User: How does a binder cover a surface where greasy side chains lie among charged ones? My target is a phage tail protein from Oceanobacillus.

Target: MKITLYKPQKVDGENKRKESIYKIPFVSARHHRKLLEYEQTIDYTEMTLEDTDELVGFVCDVFGNQFTIDEFYDGVPSHELVSVIGDVFFYVRTGKDPKEVKEEGNEEGKS

Starting minibinder: HENLSEEEKKERIRELLKRISILHFSIGLLSEKARYILYELDEEIDELDGDDEEKKEEIEEKIEEVKEIFEEIKNELMSKIAEAKEELEELQ

A model of the two together, with the target as the first chain:
């Protein structure tokens, strides 16, 4: 499974974004166990900022720390933040990229 | 908010923006969980030989129940976002 981060860089005095593509190298049983632990210890209806940073840190770990939490937050389009994290969690649970499995139509109400 | 200093208003605005971001994050994680549960239920249907219509209907009913439950939770969180956005407008 791959993601694209749009990292800020200046080119000829203009503020532009460079695309960086990252692939999940290997999902371990430790990653899967950690996701199960989060489901028991984090209340998704009463999250804190620390909880969100913890889960983003997990996403970085799944990608083998090829990017930092800050690089992830700065590089992911704001309207894709939630879907990217959800896609990573689905991949950790199933070993399948959610964009490659059958979906029940489109969008926010399901994903 | 009328009795807040300019600095207190700025701090409350930052707090409300954080809350809105966290609530959107929460909705996304709950939606992912729903997607996973629904994926597993669809796999159960696909594993049926197609001659157990009663079991298929039972699984389809669970699918609709899961959708209803997560939609209700999503709507509750969206209501909290709307409240935070309303207060944010009053401060700006």
């Amino acid at each position: 499974m791959k993601i694209t981060l749009y990292k800020p860089q200046k080119v000829d005095g203009e503020n532009k974004r460079k695309e960086s593509i990252y692939k999940i190298p290997f999902v371990s049983a430790r990653h899967h166990r950690k996701l199960l632990e989060y489901e028991q210890t984090i209340d998704y209806t009463e999250m804190t900022l620390e909880d969100t940073d913890e889960l983003v840190g997990f996403v970085c770990d799944v990608f083998g720390n090829q990017f930092t939490i800050d690089e992830f937050y700065d590089g992911v389009p704001s309207h894709e933040l939630v879907s990217v994290i959800g896609d990573v969690f689905f991949y950790v649970r199933t070993g399948k990229d959610p964009k490659e499995v059958k979906e029940e139509g489109n969008e926010e109400g399901k994903s | 908010h009328e009795n807040l200093s300019e600095e207190e208003k700025k701090e409350r605005i930052r707090e409300l923006l954080k809350r809105i971001s966290i609530l959107h994050f929460s909705i996304g994680l709950l939606s992912e969980k729903a997607r996973y549960i629904l994926y597993e239920l669809d796999e159960e249907i696909d594993e049926l030989d197609g001659d157990d219509e009663e079991k298929k209907e039972e699984i389809e009913e669970k699918i609709e129940e899961v959708k209803e439950i997560f939609e209700e939770i999503k709507n509750e969180l969206m209501s909290k976002i709307a409240e935070a956005k309303e207060e944010l407008e009053e401060l700006q």

Expert: It has to shield nonpolar groups from water without burying unpaired charges. Here binder helix 1 lays I22, F25, L29 and L30 across a patch that includes target Y44, M47, L49 and I85. Farther along, binder Y36 and Y39 meet target F90 and T94, beside the target's charged R93. All structures and binding effects described here are computed predictions, not laboratory measurements.

User: Give me a call on binder mutations I22H and K74D: keep, cut, or indifferent?

Expert: Cut; predicted binding worsens sharply. Binder I22 nestles against target M47, T48, L49 and T52, while binder K74 has no steady partner. The variant has no reliable bound arrangement. Polar histidine may suit that patch poorly, though the two mutations are not separated.

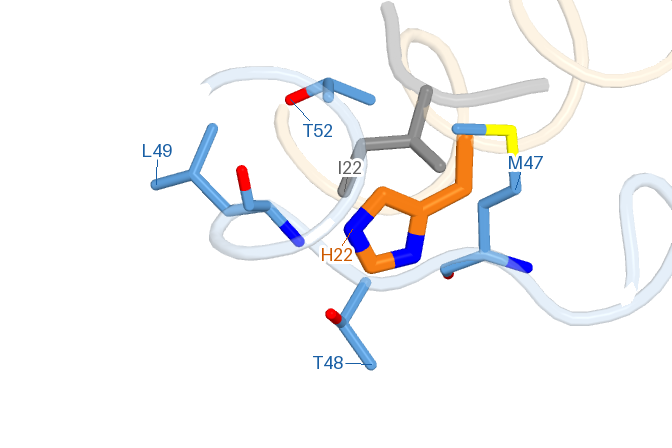
I22H laid onto the earlier pose, with the old side chain gray, the new one orange, and target M47, T48, L49 and T52 blue. Here and below, any dashes link polar atoms that lie close in one sampled model; only those that persist from model to model count as bonds in the text.

User: Characterise the effect of S26I with K67W on binding.

Expert: Strongly unfavourable in the prediction. Binder S26 hydrogen-bonds to the backbone of target Y44, and binder K67 makes no lasting contact. The variant cannot be placed with confidence. Isoleucine lacks the hydroxyl and may crowd the target's loop.

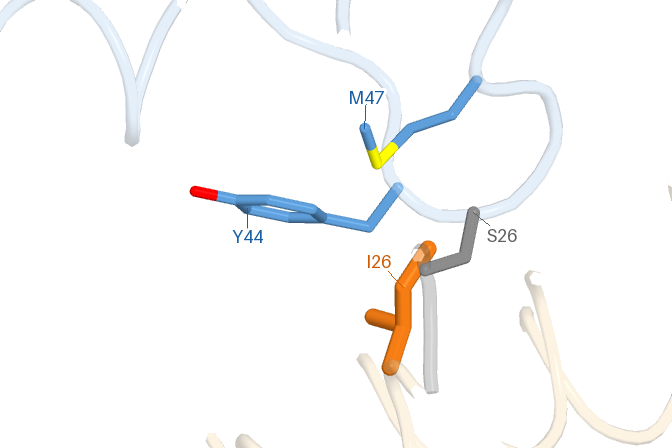
S26I beside target Y44 and M47.

User: Statement: F25L with L30N would impair recognition of the target. True?

Expert: True, modelled recognition is impaired. Binder F25 lies against target M47, T52, L55, V56 and I85, and binder L30 against target Y44. Both mutations remove nonpolar surface, which may explain why the variant's docking becomes uncertain.

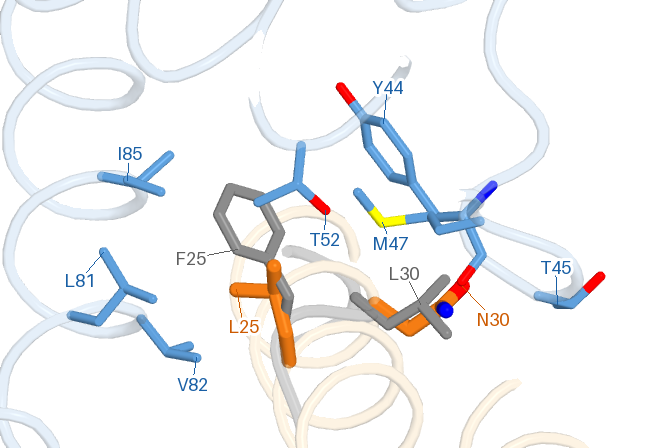
F25L and L30N with target Y44, M47, T52 and I85.

User: Is the Y36T, I37D, L38I variant worth synthesizing if my goal is tighter binding?

Expert: Yes, likely worth it: predicted binding improves greatly, and this becomes the baseline for further mutations. Binder T36 keeps the tyrosine's contacts with target F90 and R93 but gives up target T94. Binder D37 forms a salt bridge to target R93, where isoleucine had no partner, and position 38 stays unengaged. The new charge pair plausibly helps, but the gain belongs to all three together.

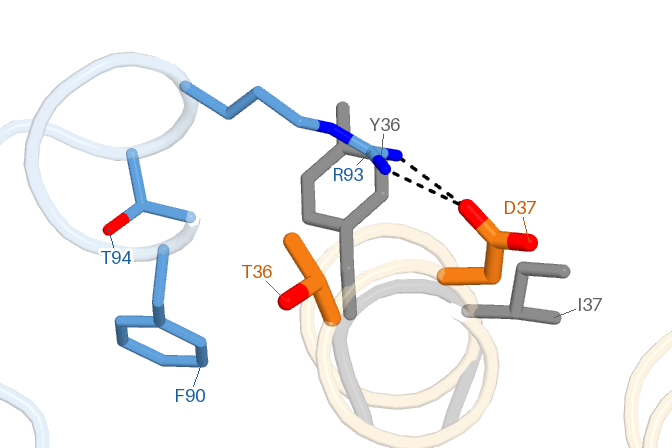
Y36T and I37D facing target F90, R93 and T94.

User: Keep, cut, or indifferent on S31Y with R35L?

Expert: Cut; computed binding worsens. Leucine cannot maintain the salt bridge from binder R35 to target D87, and neither serine nor tyrosine engages the target from position 31. Binder K18 also leaves target L49. The lost bridge may contribute.

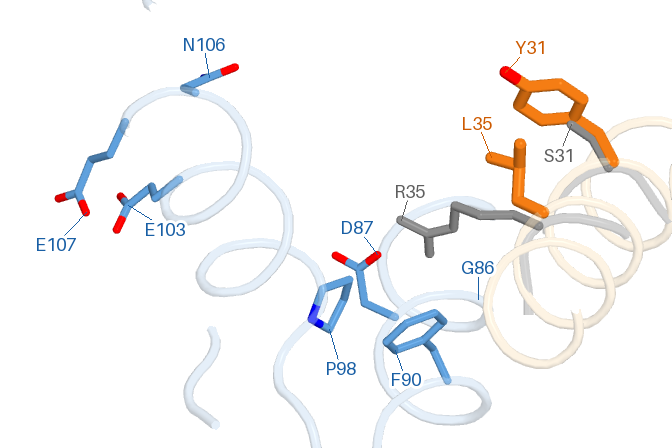
R35L and S31Y with target G86, D87 and F90.

User: How would you characterise A34K, E40W and D42E together?

Expert: Unfavourable: binding is expected to suffer badly. Binder E40 pairs with target R93, which tryptophan only grazes, and the bridge from binder D37 disappears too. Binder positions 34 and 42 have no steady contact before or after. Stripping both acidic partners from that arginine is a plausible cause.

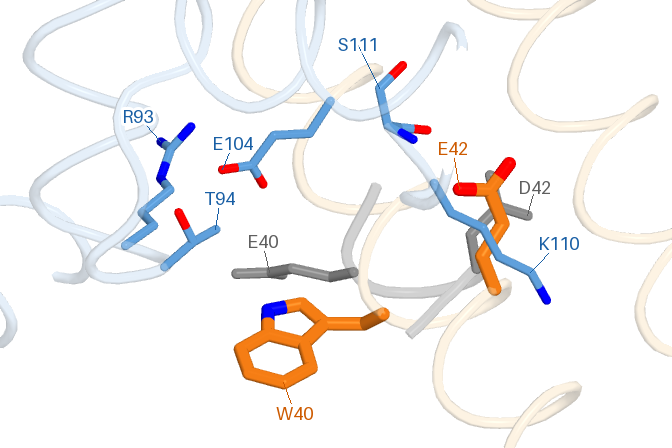
E40W and D42E with target R93, T94 and E104.

User: K18I with S26G would impair recognition. True?

Expert: Not true; predicted recognition improves, making this the baseline. Binder I18 touches target L49 as lysine did, but without a charge. Glycine gives up the hydrogen bond and just brushes target Y44 and M47, while binder I22 gains contact with target T48. A greasier partner for the leucine or more room for the loop could explain the gain.

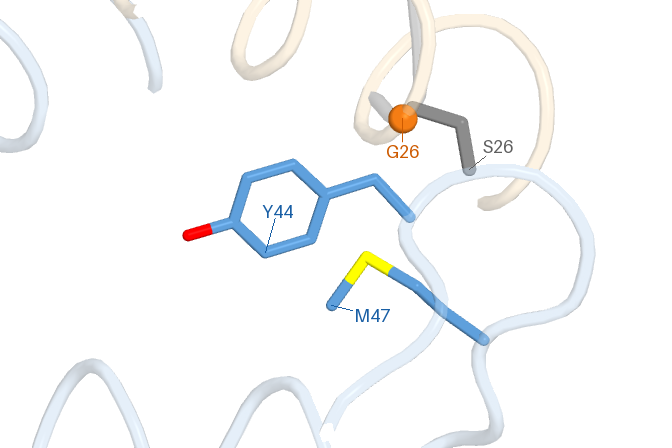
S26G next to target Y44 and M47.

User: Is G26Q with G28Q and D42E worth making for tighter binding?

Expert: No, it is predicted to bind far worse, and no dependable complex emerges. Binder G26 skims target Y44 and M47, binder G28 skims target V82, and binder D42 has no steady partner. Glutamine may be too large for one or both glycine sites.

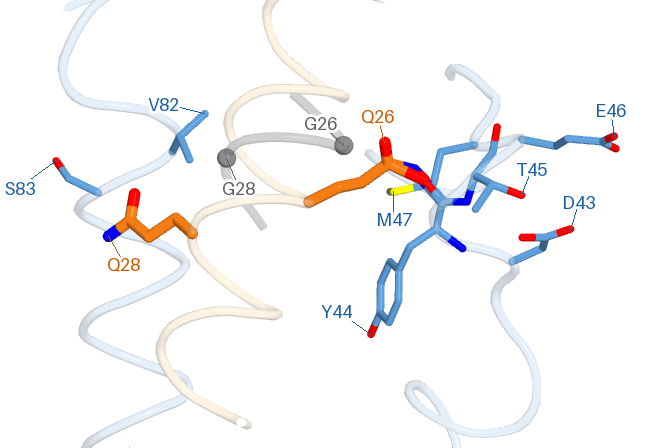
G26Q and G28Q near target Y44, M47 and V82.

User: Your call on L30I with E40F?

Expert: Cut; modelled binding falls steeply. Binder I30 still meets target Y44, while F40 trades the salt bridge for packing against target R93 and T94. New contacts, including binder Y39 with target K96, do not compensate. Aromatic bulk at 40 or branching at 30 may fit poorly.

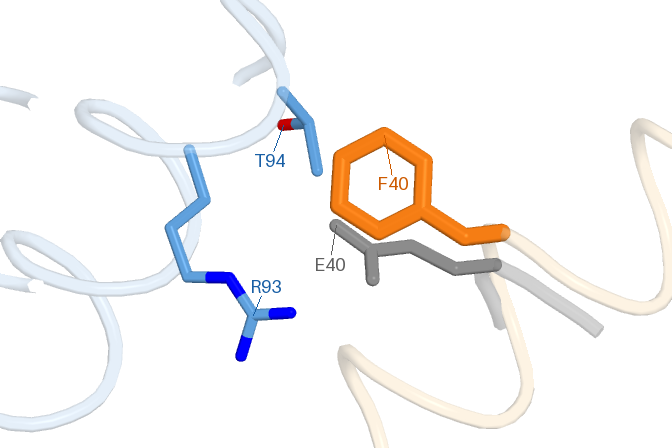
E40F against target R93 and T94.

User: Characterise the effect of I22L with L30A.

Expert: Favourable: predicted binding improves, and the baseline takes both. Binder L22 retains target M47, T48 and L49, and A30 still reaches target Y44. On helix 2, binder I73 now meets target Y44 and binder E76 meets target T45. Binder L29 shifts from target I85 to F89. The smaller alanine may let the target's loop settle against both helices.

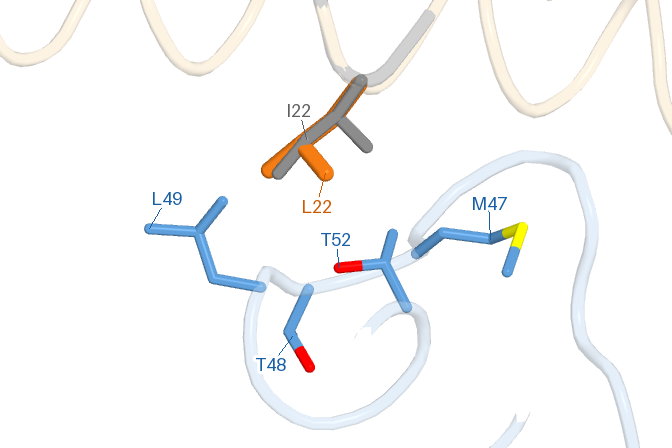
I22L among target M47, T48, L49 and T52.

User: Statement: E53T, E76I and A82V would impair recognition. True?

Expert: Not true; computed recognition stays about steady, so the baseline stands. Binder position 76 touches target T45 as either glutamate or isoleucine, suggesting its charge matters little. Binder positions 53 and 82 remain out of steady contact.

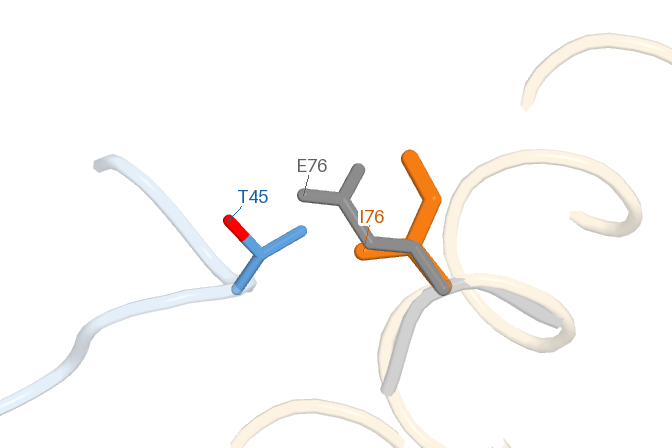
E76I beside target T45.

User: Would L23Y with R35A be worth synthesizing?

Expert: Probably not; predicted binding looks unchanged. Either side chain at binder position 23 merely grazes target T45. In this baseline, binder R35 sits near the like-charged target K102 instead of bridging to target D87, so alanine apparently removes little of value.

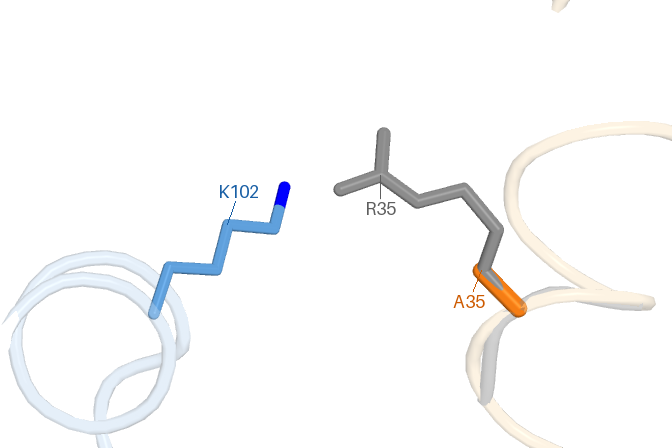
R35A near target K102.

User: Keep, cut, or indifferent on R35A, E40I and E76I?

Expert: Indifferent; modelled binding is flat. Binder I40 loses the salt bridge but rests on target R93 and T94, and binder I76 keeps target T45. Binder positions 33 and 35 shed their like-charge encounters with target R93 and K102, so gains and losses might cancel.

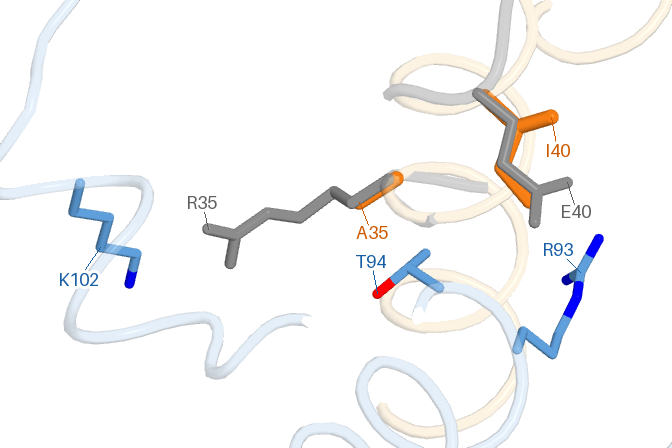
E40I and R35A with target R93, T94 and K102.

User: What is the effect of E6P with E40I?

Expert: Neutral: predicted binding is essentially unaltered. Binder position 6 has no steady contact either way. Binder I40 keeps only target T94, and binder L22 slips off target M47. The salt bridge from position 40 again seems dispensable in this baseline, hinting that the aromatic variants suffer from something more, perhaps bulk.

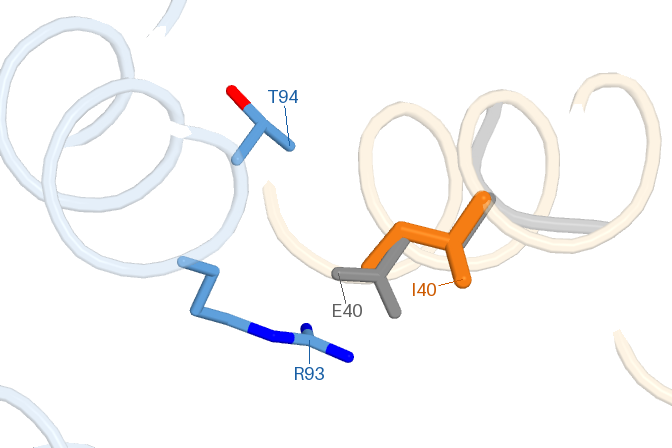
E40I alongside target R93 and T94.

User: L29I with I73L would impair recognition. True?

Expert: Not true; recognition is expected to hold, and the baseline stays. Binder I29 keeps target Y44 and exchanges target M47 and F89 for I85, while binder L73 preserves its contact with target Y44. Binder R19 replaces K80 in hydrogen-bonding to the target T45 backbone, and K80 loses its bridge to target E46. The patch seems to accommodate similar nonpolar shapes.

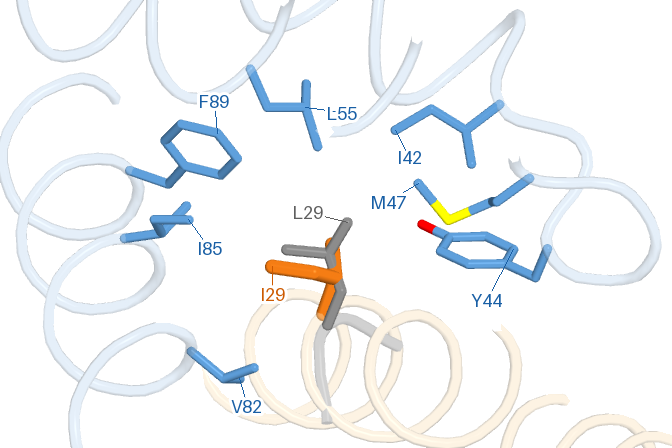
L29I amid target Y44, M47, I85 and F89.

User: Is L29D with E40A worth synthesizing for tighter binding?

Expert: No, predicted binding is far worse, with no trustworthy placement. Binder L29 sits among target Y44, M47 and F89, where burying aspartate would be costly. Alanine also removes the side chain that meets target R93 and T94, but since isoleucine is tolerated there, L29D is the likelier cause.

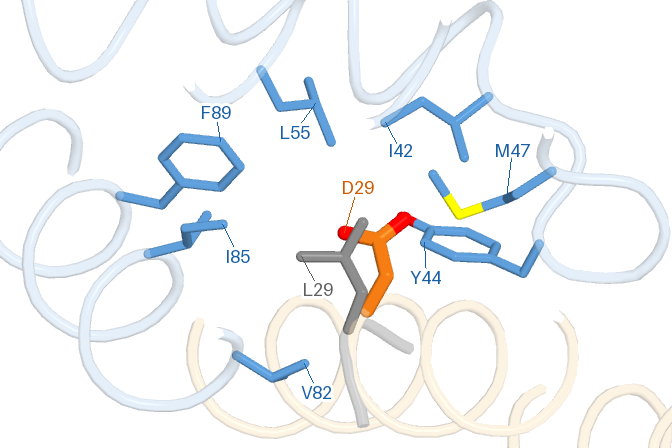
L29D laid onto the earlier pose, among target Y44, M47, I85 and F89.

User: Give me a call on L22R, A30K and R35M.

Expert: Cut; computed binding drops heavily. Binder R22 keeps target L49 but loses target M47 and T48. Binder K30 still touches target Y44, and M35 finds no partner. Binder I18, L29 and I73 lose target L49, F89 and Y44, respectively. Long charged side chains probably disrupt this nonpolar packing.

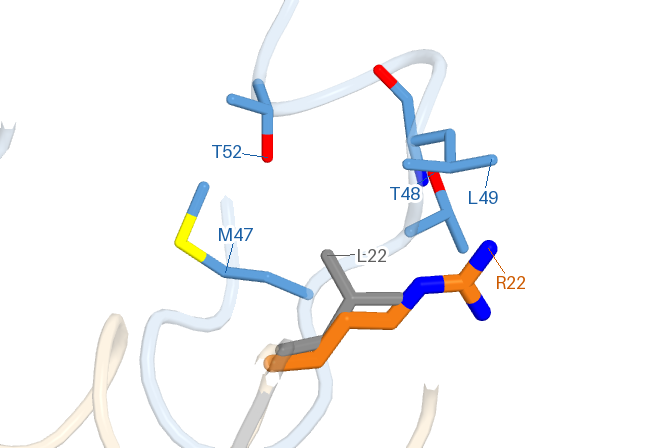
L22R with target M47, T48, L49 and T52.

User: Characterise R35A with E76I.

Expert: Neutral: modelled binding is about the same, so neither is adopted. Alanine removes a positive charge near target K102, and isoleucine keeps the glutamate's contact with target T45. Relieving that repulsion appears to offer little.

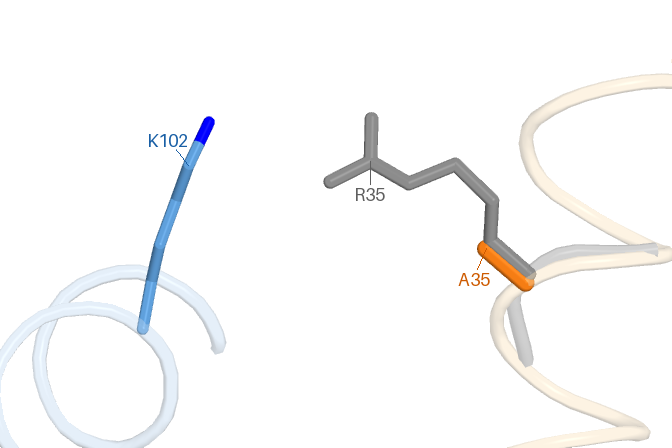
R35A and target K102.

User: Which design is best overall, and what does this target want?

Expert: The best carries K18I, I22L, S26G, L30A, Y36T, I37D and L38I. It has a confidently modelled interface and is predicted to bind far better than the start.

Its sequence: HENLSEEEKKERIRELLIRISLLHFGIGLASEKARTDIYELDEEIDELDGDDEEKKEEIEEKIEEVKEIFEEIKNELMSKIAEAKEELEELQ

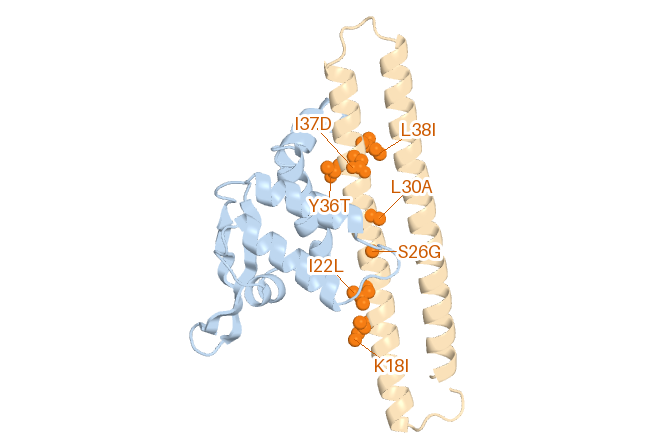
The whole final complex, with the target pale blue, the binder pale orange, and side chains that differ from the start as orange spheres.

The predictions favour a nonpolar stripe on binder helix 1: aliphatic residues at 18, 22 and 29 and phenylalanine at 25, covering target Y44, M47, L49, I85 and F89. They favour small residues at binder 26 and 30, with helix 2 adding I73, L77 and K80 against the target loop from Y44 to E46. At the other end, they favour binder T36 and Y39 on target F90 and an acid at binder 37 facing target R93. Binder 40 accepts glutamate or isoleucine, and 35 and 76 tolerate losing their charges in the best design.

They disfavour variants with polar or charged residues at binder 22 or 29, larger ones at 26, 28 or 30, or aromatics at 40. Because the mutations come in groups, each single-position preference remains an inference.